# Fitting a minibinder to a helix and loop of an ArsR family regulator

A histidine, the only one in the target sequence, sits in a loop beside a phenylalanine and a cysteine. This loop and its flanking helices form the site on an ArsR family transcriptional regulator from Clostridia, approached here by an 80-residue minibinder.

Target sequence: MDKKELIAKYKERPITGGVFRITNTKNGKYLLGSGIDMKGSKNLFDFSVSTNSCFHLKLKKDWDLYGAKAFEFDVLDEIEKEPDQETKSFAEDLKILEQMWRERLGGDEY

Starting binder: SLEEIYEGALQIALMYEEQTDDPKELAKGVAELVANAFGVKDEKIRDKLEKELKKTDYKDKSGADLYRKAVEILKDLLNQ

Co-folded model of the target and the binder:
């Protein structure tokens, strides 16, 4: 596969953003977030757990108290990004989706 | 790898910048982040890192700038 074919394949690869939830399994509290690349969001969460490096200041007290392994990551919704869509516009769409999920879920949010 | 740790922790520091307007909270968070990511458990070193990072009186400090400063301070503390 030559360089032009590799570049074209890379540019055609779908990027999927979405809304995720981090749940403290010890108390049931959760954090909602959105990311333009759900694979990246999951990878960052896994990094945070493996290095004990809490990724969000709202979680810090409970992260220190219960440990990183008390927290779980799950994807609530996904949107495939169009290649021509500006990243800022896509992020704005995802924030709207995040807020719709926040209104839908309820409960004890961080 | 050290490169993965450096880049992953930098990403988190950038997220912290958007999560607080309080420069002391940001510095505390970044200091703890760096110590954790690089596996520093010595509480005296951790406390010194936080205190030194909070002394940074910098009007345009970004999360990235604080992160780089924190890594620099940690290297100095570990070489004593």

All structures and outcomes here come from computer prediction, so real binding may differ.

At the start, the binder's first helix lies across the target's L44 and F47 and reaches the stretch from C54 to L57. Its second helix meets the target's N52, S53, L57 and K60. Each round makes substitutions in the parent, the best binder design so far, and is judged against it.

## Round 1: G8N

The binder's G8, in helix 1, only grazes the target's L44 and F47. What happens when it acquires a side chain?

The variant is a better predicted binder and becomes the parent. N8 packs against both residues, and the binder's I5 and A9 now reach F47 too. Asparagine probably fills space that glycine leaves empty.

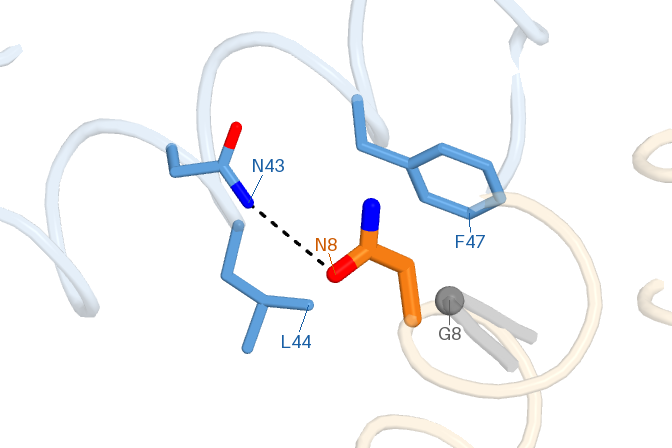
G8N near the target's N43, L44 and F47, with the old side chain gray, the new one orange and target residues blue. In every panel, a dashed line is a polar contact in that particular model; a bond that most other predictions lack is treated as absent in the text.

## Round 2: A9H

In helix 1, the binder's A9 rests on the target's F47. How does a histidine ring fare there?

It makes a much poorer predicted binder. H9 keeps the F47 contact and adds a hydrogen bond to the target's S53, so the contacts alone do not explain the drop. The ring may be too bulky for this spot.

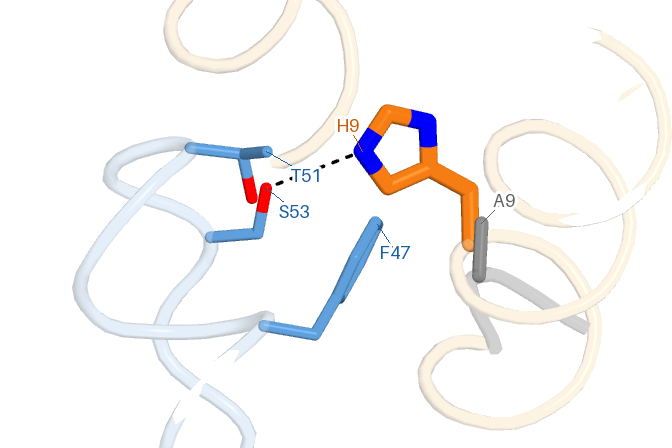
A9H with the target's F47, T51 and S53.

## Round 3: Y16L + N36V

The binder's Y16, in helix 1, packs on the target's C54, F55 and L57 and hydrogen-bonds to the C54 backbone. N36, in helix 2, touches the target's N52 and bonds to its backbone. Can aliphatic side chains stand in?

The result is a poorer predicted binder. L16 touches only L57, and V36 only packs on N52. Neither side chain can form a hydrogen bond, a plausible cost, though their shares cannot be separated.

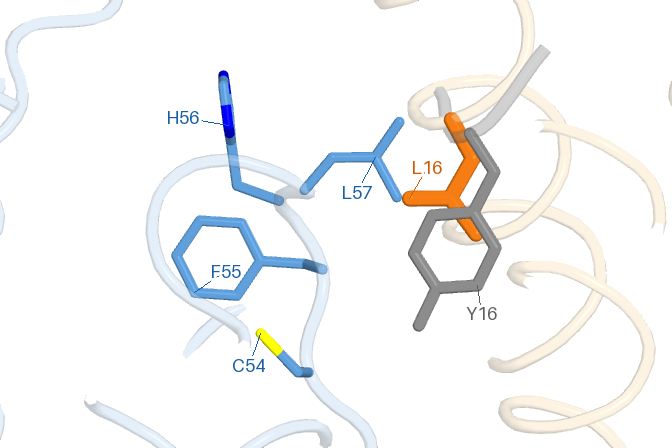
Y16L with the target's C54, F55, H56 and L57.

## Round 4: I5A + Q19M

Along helix 1, the binder's I5 packs on the target's F47, while Q19 lies against H56 and hydrogen-bonds to the L57 backbone. What do alanine and methionine do here?

They give a much poorer predicted binder, which cannot be placed reliably on the target. Reduced packing at one end of the helix, a missing polar group at the other, or both could be responsible.

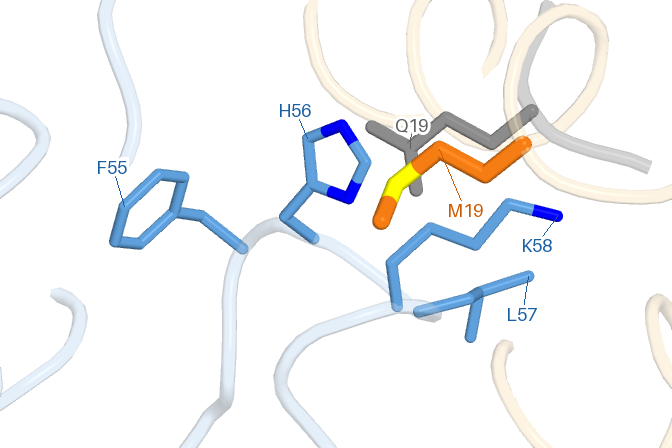
Q19M, overlaid on the parent's pose, with the target's F55, H56, L57 and K58.

## Round 5: I12E

The binder's I12, midway along helix 1, sits among the target's L44, F47 and F55. How does an acid do in its place?

This is a poorer predicted binder. E12 hydrogen-bonds to the target's S48 but gives up the isoleucine's packing, and neighboring contacts loosen. The bond probably cannot repay the cost of putting a charge among hydrophobic side chains.

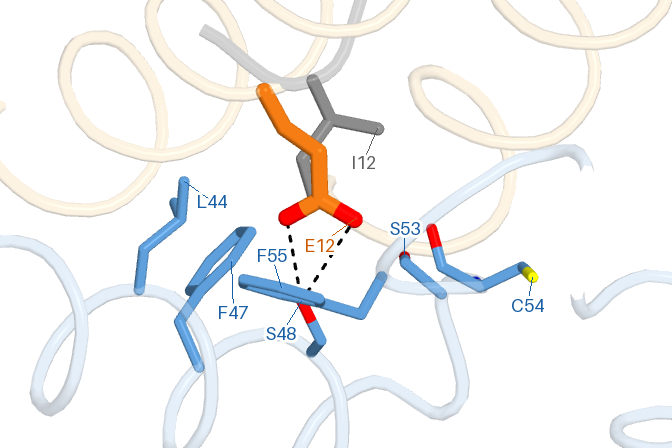
I12E with the target's L44, F47, S48, S53, C54 and F55.

## Round 6: G29A

The binder's G29, in helix 2, has no consistent contact with the target. Does one methyl group matter?

It yields a better predicted binder, and A29 is carried forward. The alanine just brushes the target's L57, which the binder's E25 stops touching. So light a contact explains little; alanine's greater preference for helices may contribute.

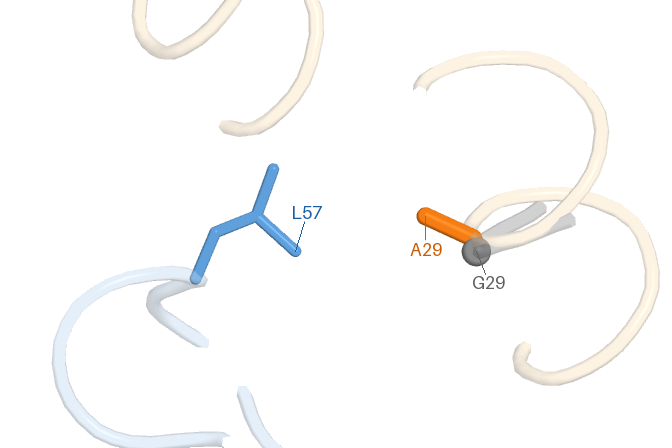
G29A beside the target's L57.

## Round 7: Y16W + Q19L

The binder's Y16 and Q19 hydrogen-bond to the target backbone at C54 and L57, respectively, and between them pack on C54 through L57. What follows from tryptophan and leucine?

A much poorer predicted binder follows, with no dependable bound arrangement. Tryptophan is larger and lacks tyrosine's hydroxyl, and leucine has no polar tip, so either might unsettle the hold on the loop.

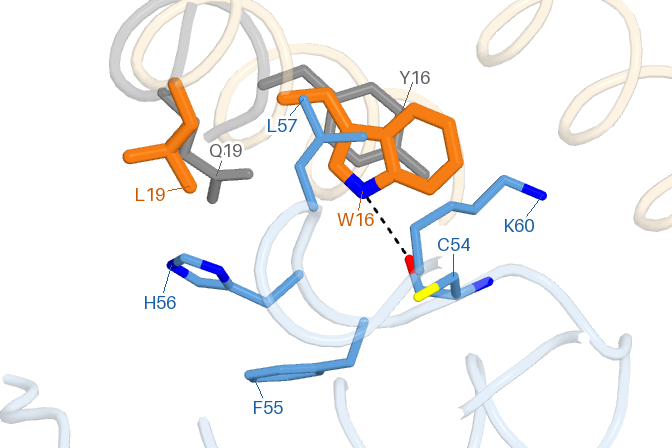
Y16W + Q19L with the target's C54, F55, H56, L57 and K60.

## Round 8: L14K + A27M

Neither the binder's L14, in helix 1, nor A27, in helix 2, regularly touches the target. Can substitutions there change anything?

The pair makes a better predicted binder and joins the parent. Both new residues stay off the interface, although the binder's M15 now packs on the target's L44. An indirect effect on the binder's helices is possible, and neither substitution can be credited alone.

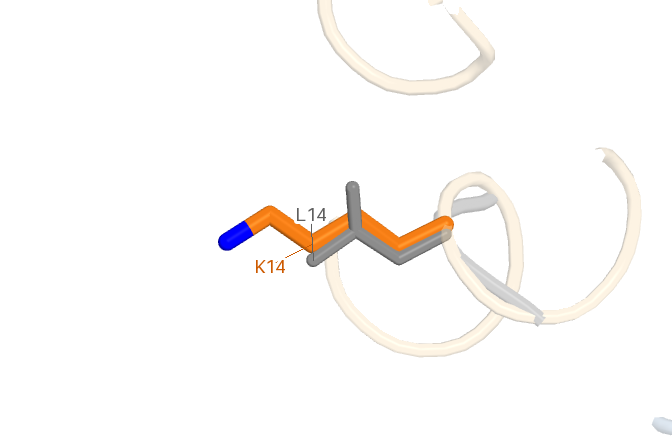
L14K, with no target residue near enough to draw.

## Round 9: A9S + G63A

The binder's A9 lies against the target's F47, while G63, in helix 4, makes no lasting target contact. What do two small additions bring?

The variant is about as good a predicted binder as the parent, which stays in place. S9 still packs on F47 and A63 remains off the interface, consistent with little change.

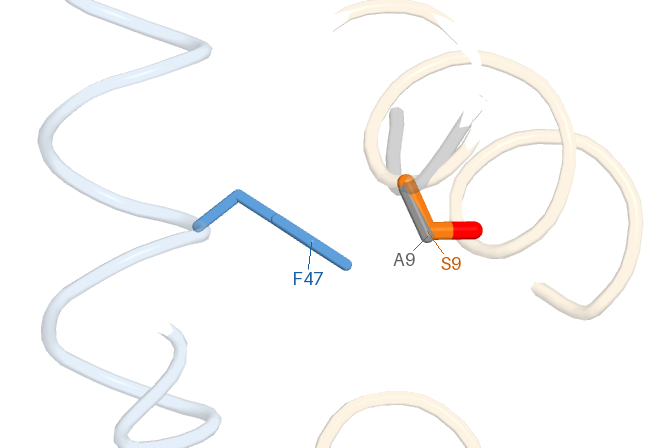
A9S beside the target's F47.

## Round 10: T20V + N36I

The binder's T20, in the loop after helix 1, packs on the target's L57, and N36 bonds to the N52 backbone. How do hydrophobic replacements compare?

Together they make a poorer predicted binder. V20 scarcely reaches L57, and I36 packs on N52 and S53 without the hydrogen bond. The missing bond may matter, as may the weaker contact at position 20.

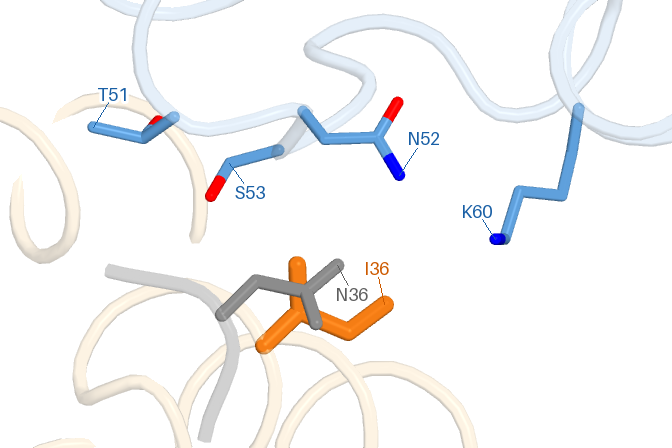
N36I with the target's T51, N52, S53 and K60.

## Round 11: N36T + A37M

In helix 2, the binder's N36 holds the target's N52 backbone, while A37 lightly touches F47, T51 and S53. What if the first shrinks and the second grows?

The design is a much poorer predicted binder. M37 packs on F47 and T51, but T36 only skims T51 through S53 and loses the backbone bond. Threonine may be too short, or methionine may push the helix away.

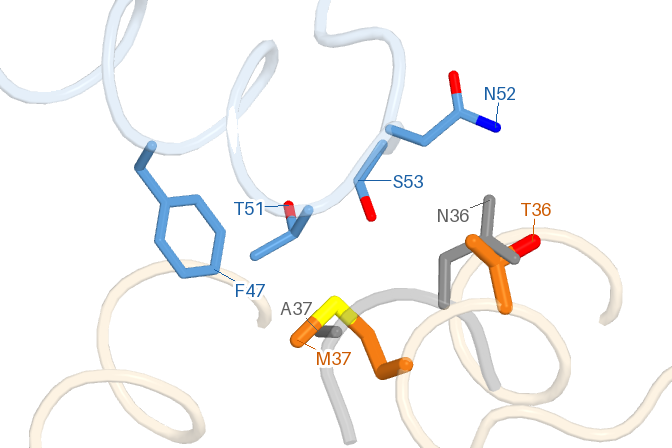
N36T + A37M with the target's F47, T51, N52 and S53.

## Round 12: I12Q + L33I

The binder's I12 packs on the target's L44, F47 and F55, and L33, in helix 2, grazes S53. How do a neutral amide and a leucine isomer fare?

A much poorer predicted binder results. Q12 keeps L44 and hydrogen-bonds to S48 and the S53 backbone, but leaves both phenylalanines. I33 still grazes S53. As with I12E, polar bonds seem a poor trade for packing, though L33I may share the cost.

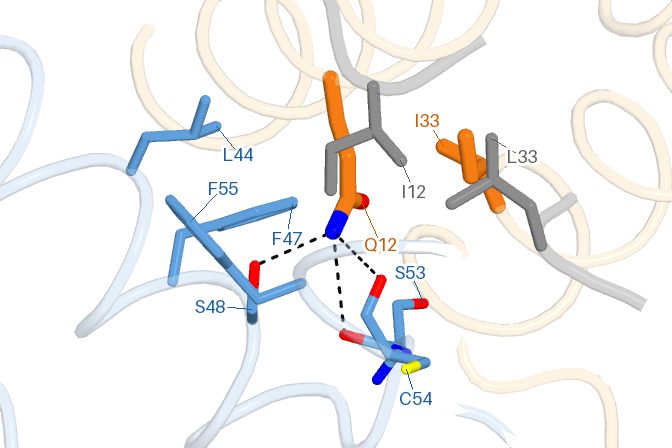
I12Q + L33I with the target's L44, F47, S48, S53, C54 and F55.

## Round 13: A9S

The binder's A9 packs on the target's F47. What does serine do there by itself?

It leaves an equally good predicted binder, more or less, and the parent is retained. S9 maintains the contact, suggesting there is room for a small hydroxyl.

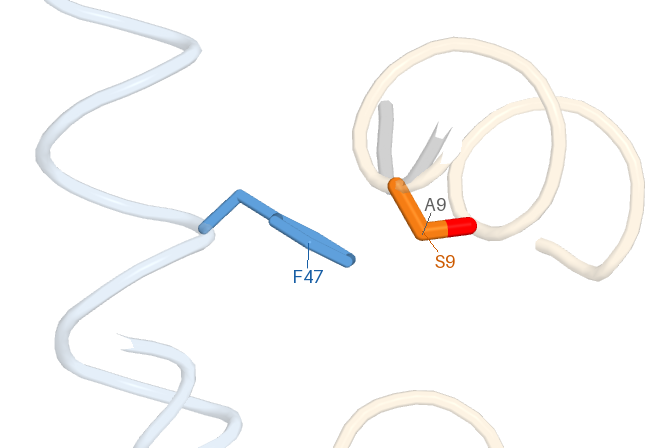
A9S next to the target's F47.

## Round 14: Y67H

The binder's Y67, in helix 4, has no persistent target contact. Does a different ring register?

The variant is neither a clearly better nor a clearly poorer predicted binder, and is not kept. H67 also stays off the interface. The binder's A9 and M15 lose their contacts with the target's F47 and L44, respectively, at little apparent cost.

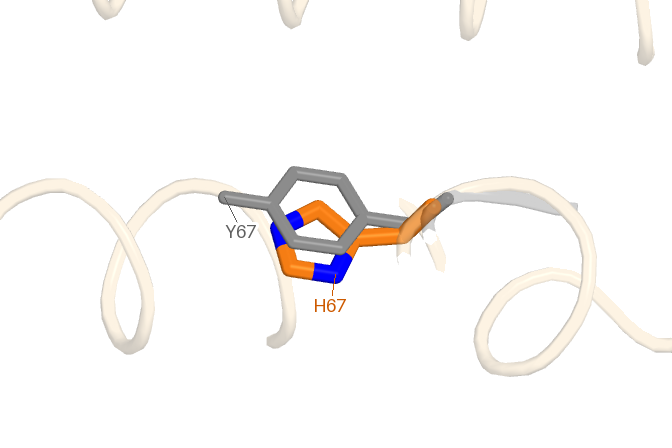
Y67H, with no target residue close enough to show.

## Round 15: A9T

The binder's A9 still sits on the target's F47. How does threonine compare?

It gives a poorer predicted binder, with T9 hardly touching F47. Since serine is tolerated and histidine is not, size is a likely limit; threonine's branching also suits helices less well.

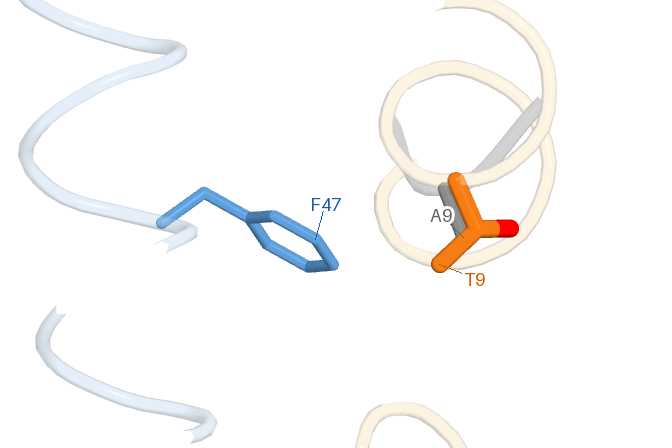
A9T beside the target's F47.

## Round 16: A9S + Q19E

The binder's A9 touches the target's F47, and Q19 packs on H56 and L57 while bonding to the L57 backbone. What happens with serine at one and glutamate at the other?

This combination is a better predicted binder and becomes the parent. S9 stays on F47, while E19 keeps the glutamine's contacts and adds a hydrogen bond to H56. The target's F55 now meets the binder's M15 instead of I12 and Y16. Because A9S alone changes little, Q19E probably supplies the gain, its carboxylate suiting the histidine.

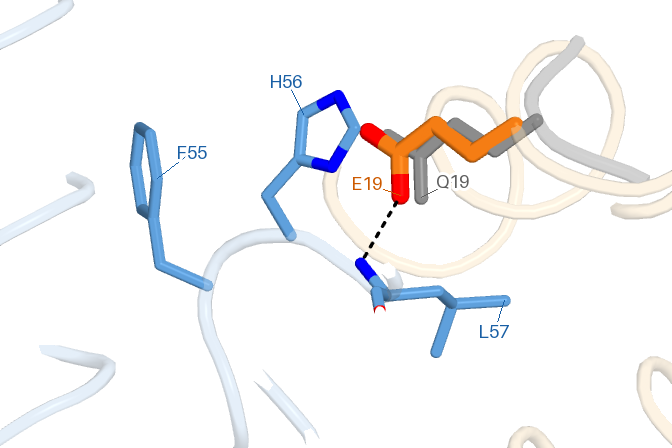
Q19E with the target's F55, H56 and L57.

## Round 17: Y16R + T20D

The binder's Y16 bonds to the target's C54 backbone and packs on C54 and L57; T20 also touches L57. How are charged residues received?

They produce a much poorer predicted binder whose position on the target is uncertain. Charges probably fit badly against the hydrophobic L57, but either substitution could be the main cause.

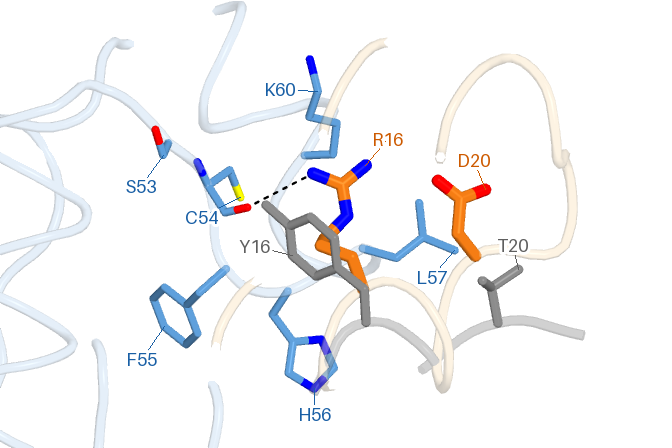
Y16R + T20D with the target's S53, C54, F55, H56, L57 and K60.

## Round 18: E19L

The binder's E19 packs on the target's H56 and L57 and hydrogen-bonds to H56 and the L57 backbone. What does leucine make of this position?

The variant is a much poorer predicted binder. L19 still packs on both residues, but the hydrogen bonds are gone. With nothing else substituted, this strongly suggests that position 19 needs a polar tip.

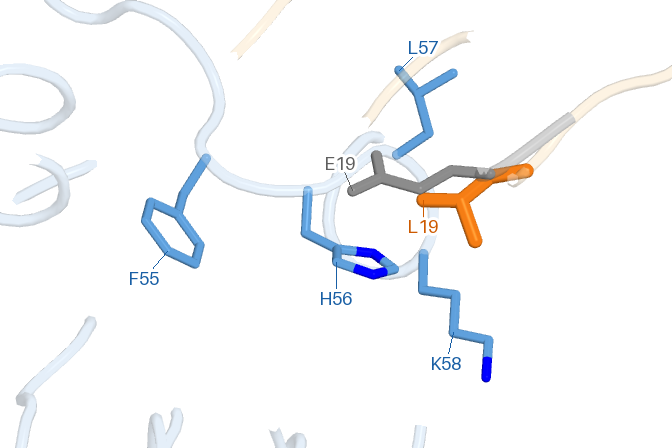
E19L with the target's F55, H56, L57 and K58.

## What this target wants from a binder

The best design comes from round 16 and carries G8N + A9S + L14K + Q19E + A27M + G29A. It is a much better predicted binder than the starting design, with a confidently modelled interface.

Final binder: SLEEIYENSLQIAKMYEEETDDPKELMKAVAELVANAFGVKDEKIRDKLEKELKKTDYKDKSGADLYRKAVEILKDLLNQ

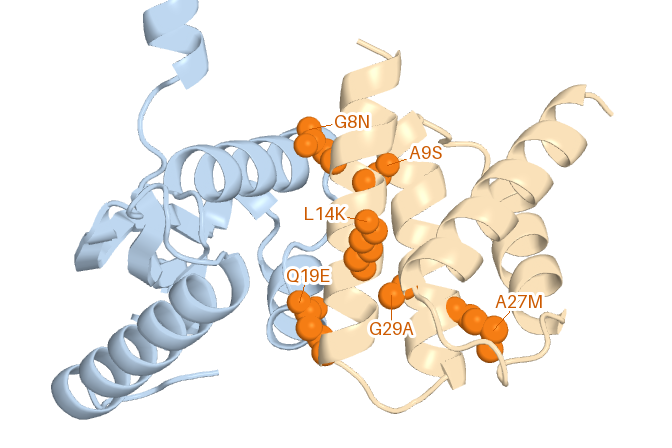
The final complex, with the target pale blue, the binder pale orange and side chains that differ from the start as orange spheres.

Against the target's L44, F47 and F55, the predictions favor close packing: asparagine over glycine at binder position 8, small alanine or serine at 9, and hydrophobic isoleucine at 12. The binder's Q11 and M15 complete this patch but are never varied.

From the target's N52 to L57, they favor side chains that pack and hydrogen-bond together. The clearest case is glutamate at binder position 19, facing H56 and the L57 backbone. Tyrosine at 16 and asparagine at 36 also appear worth keeping for their backbone bonds, though both are replaced only alongside other substitutions. The binder's T20 and A29 rest on L57, and its untested E32 forms a salt bridge with the target's K60.

The predictions disfavor larger or branched residues at binder position 9, polar residues at 12, and hydrophobic replacements at 19. An extra hydrogen bond is unlikely to help if it comes at the expense of the surrounding fit.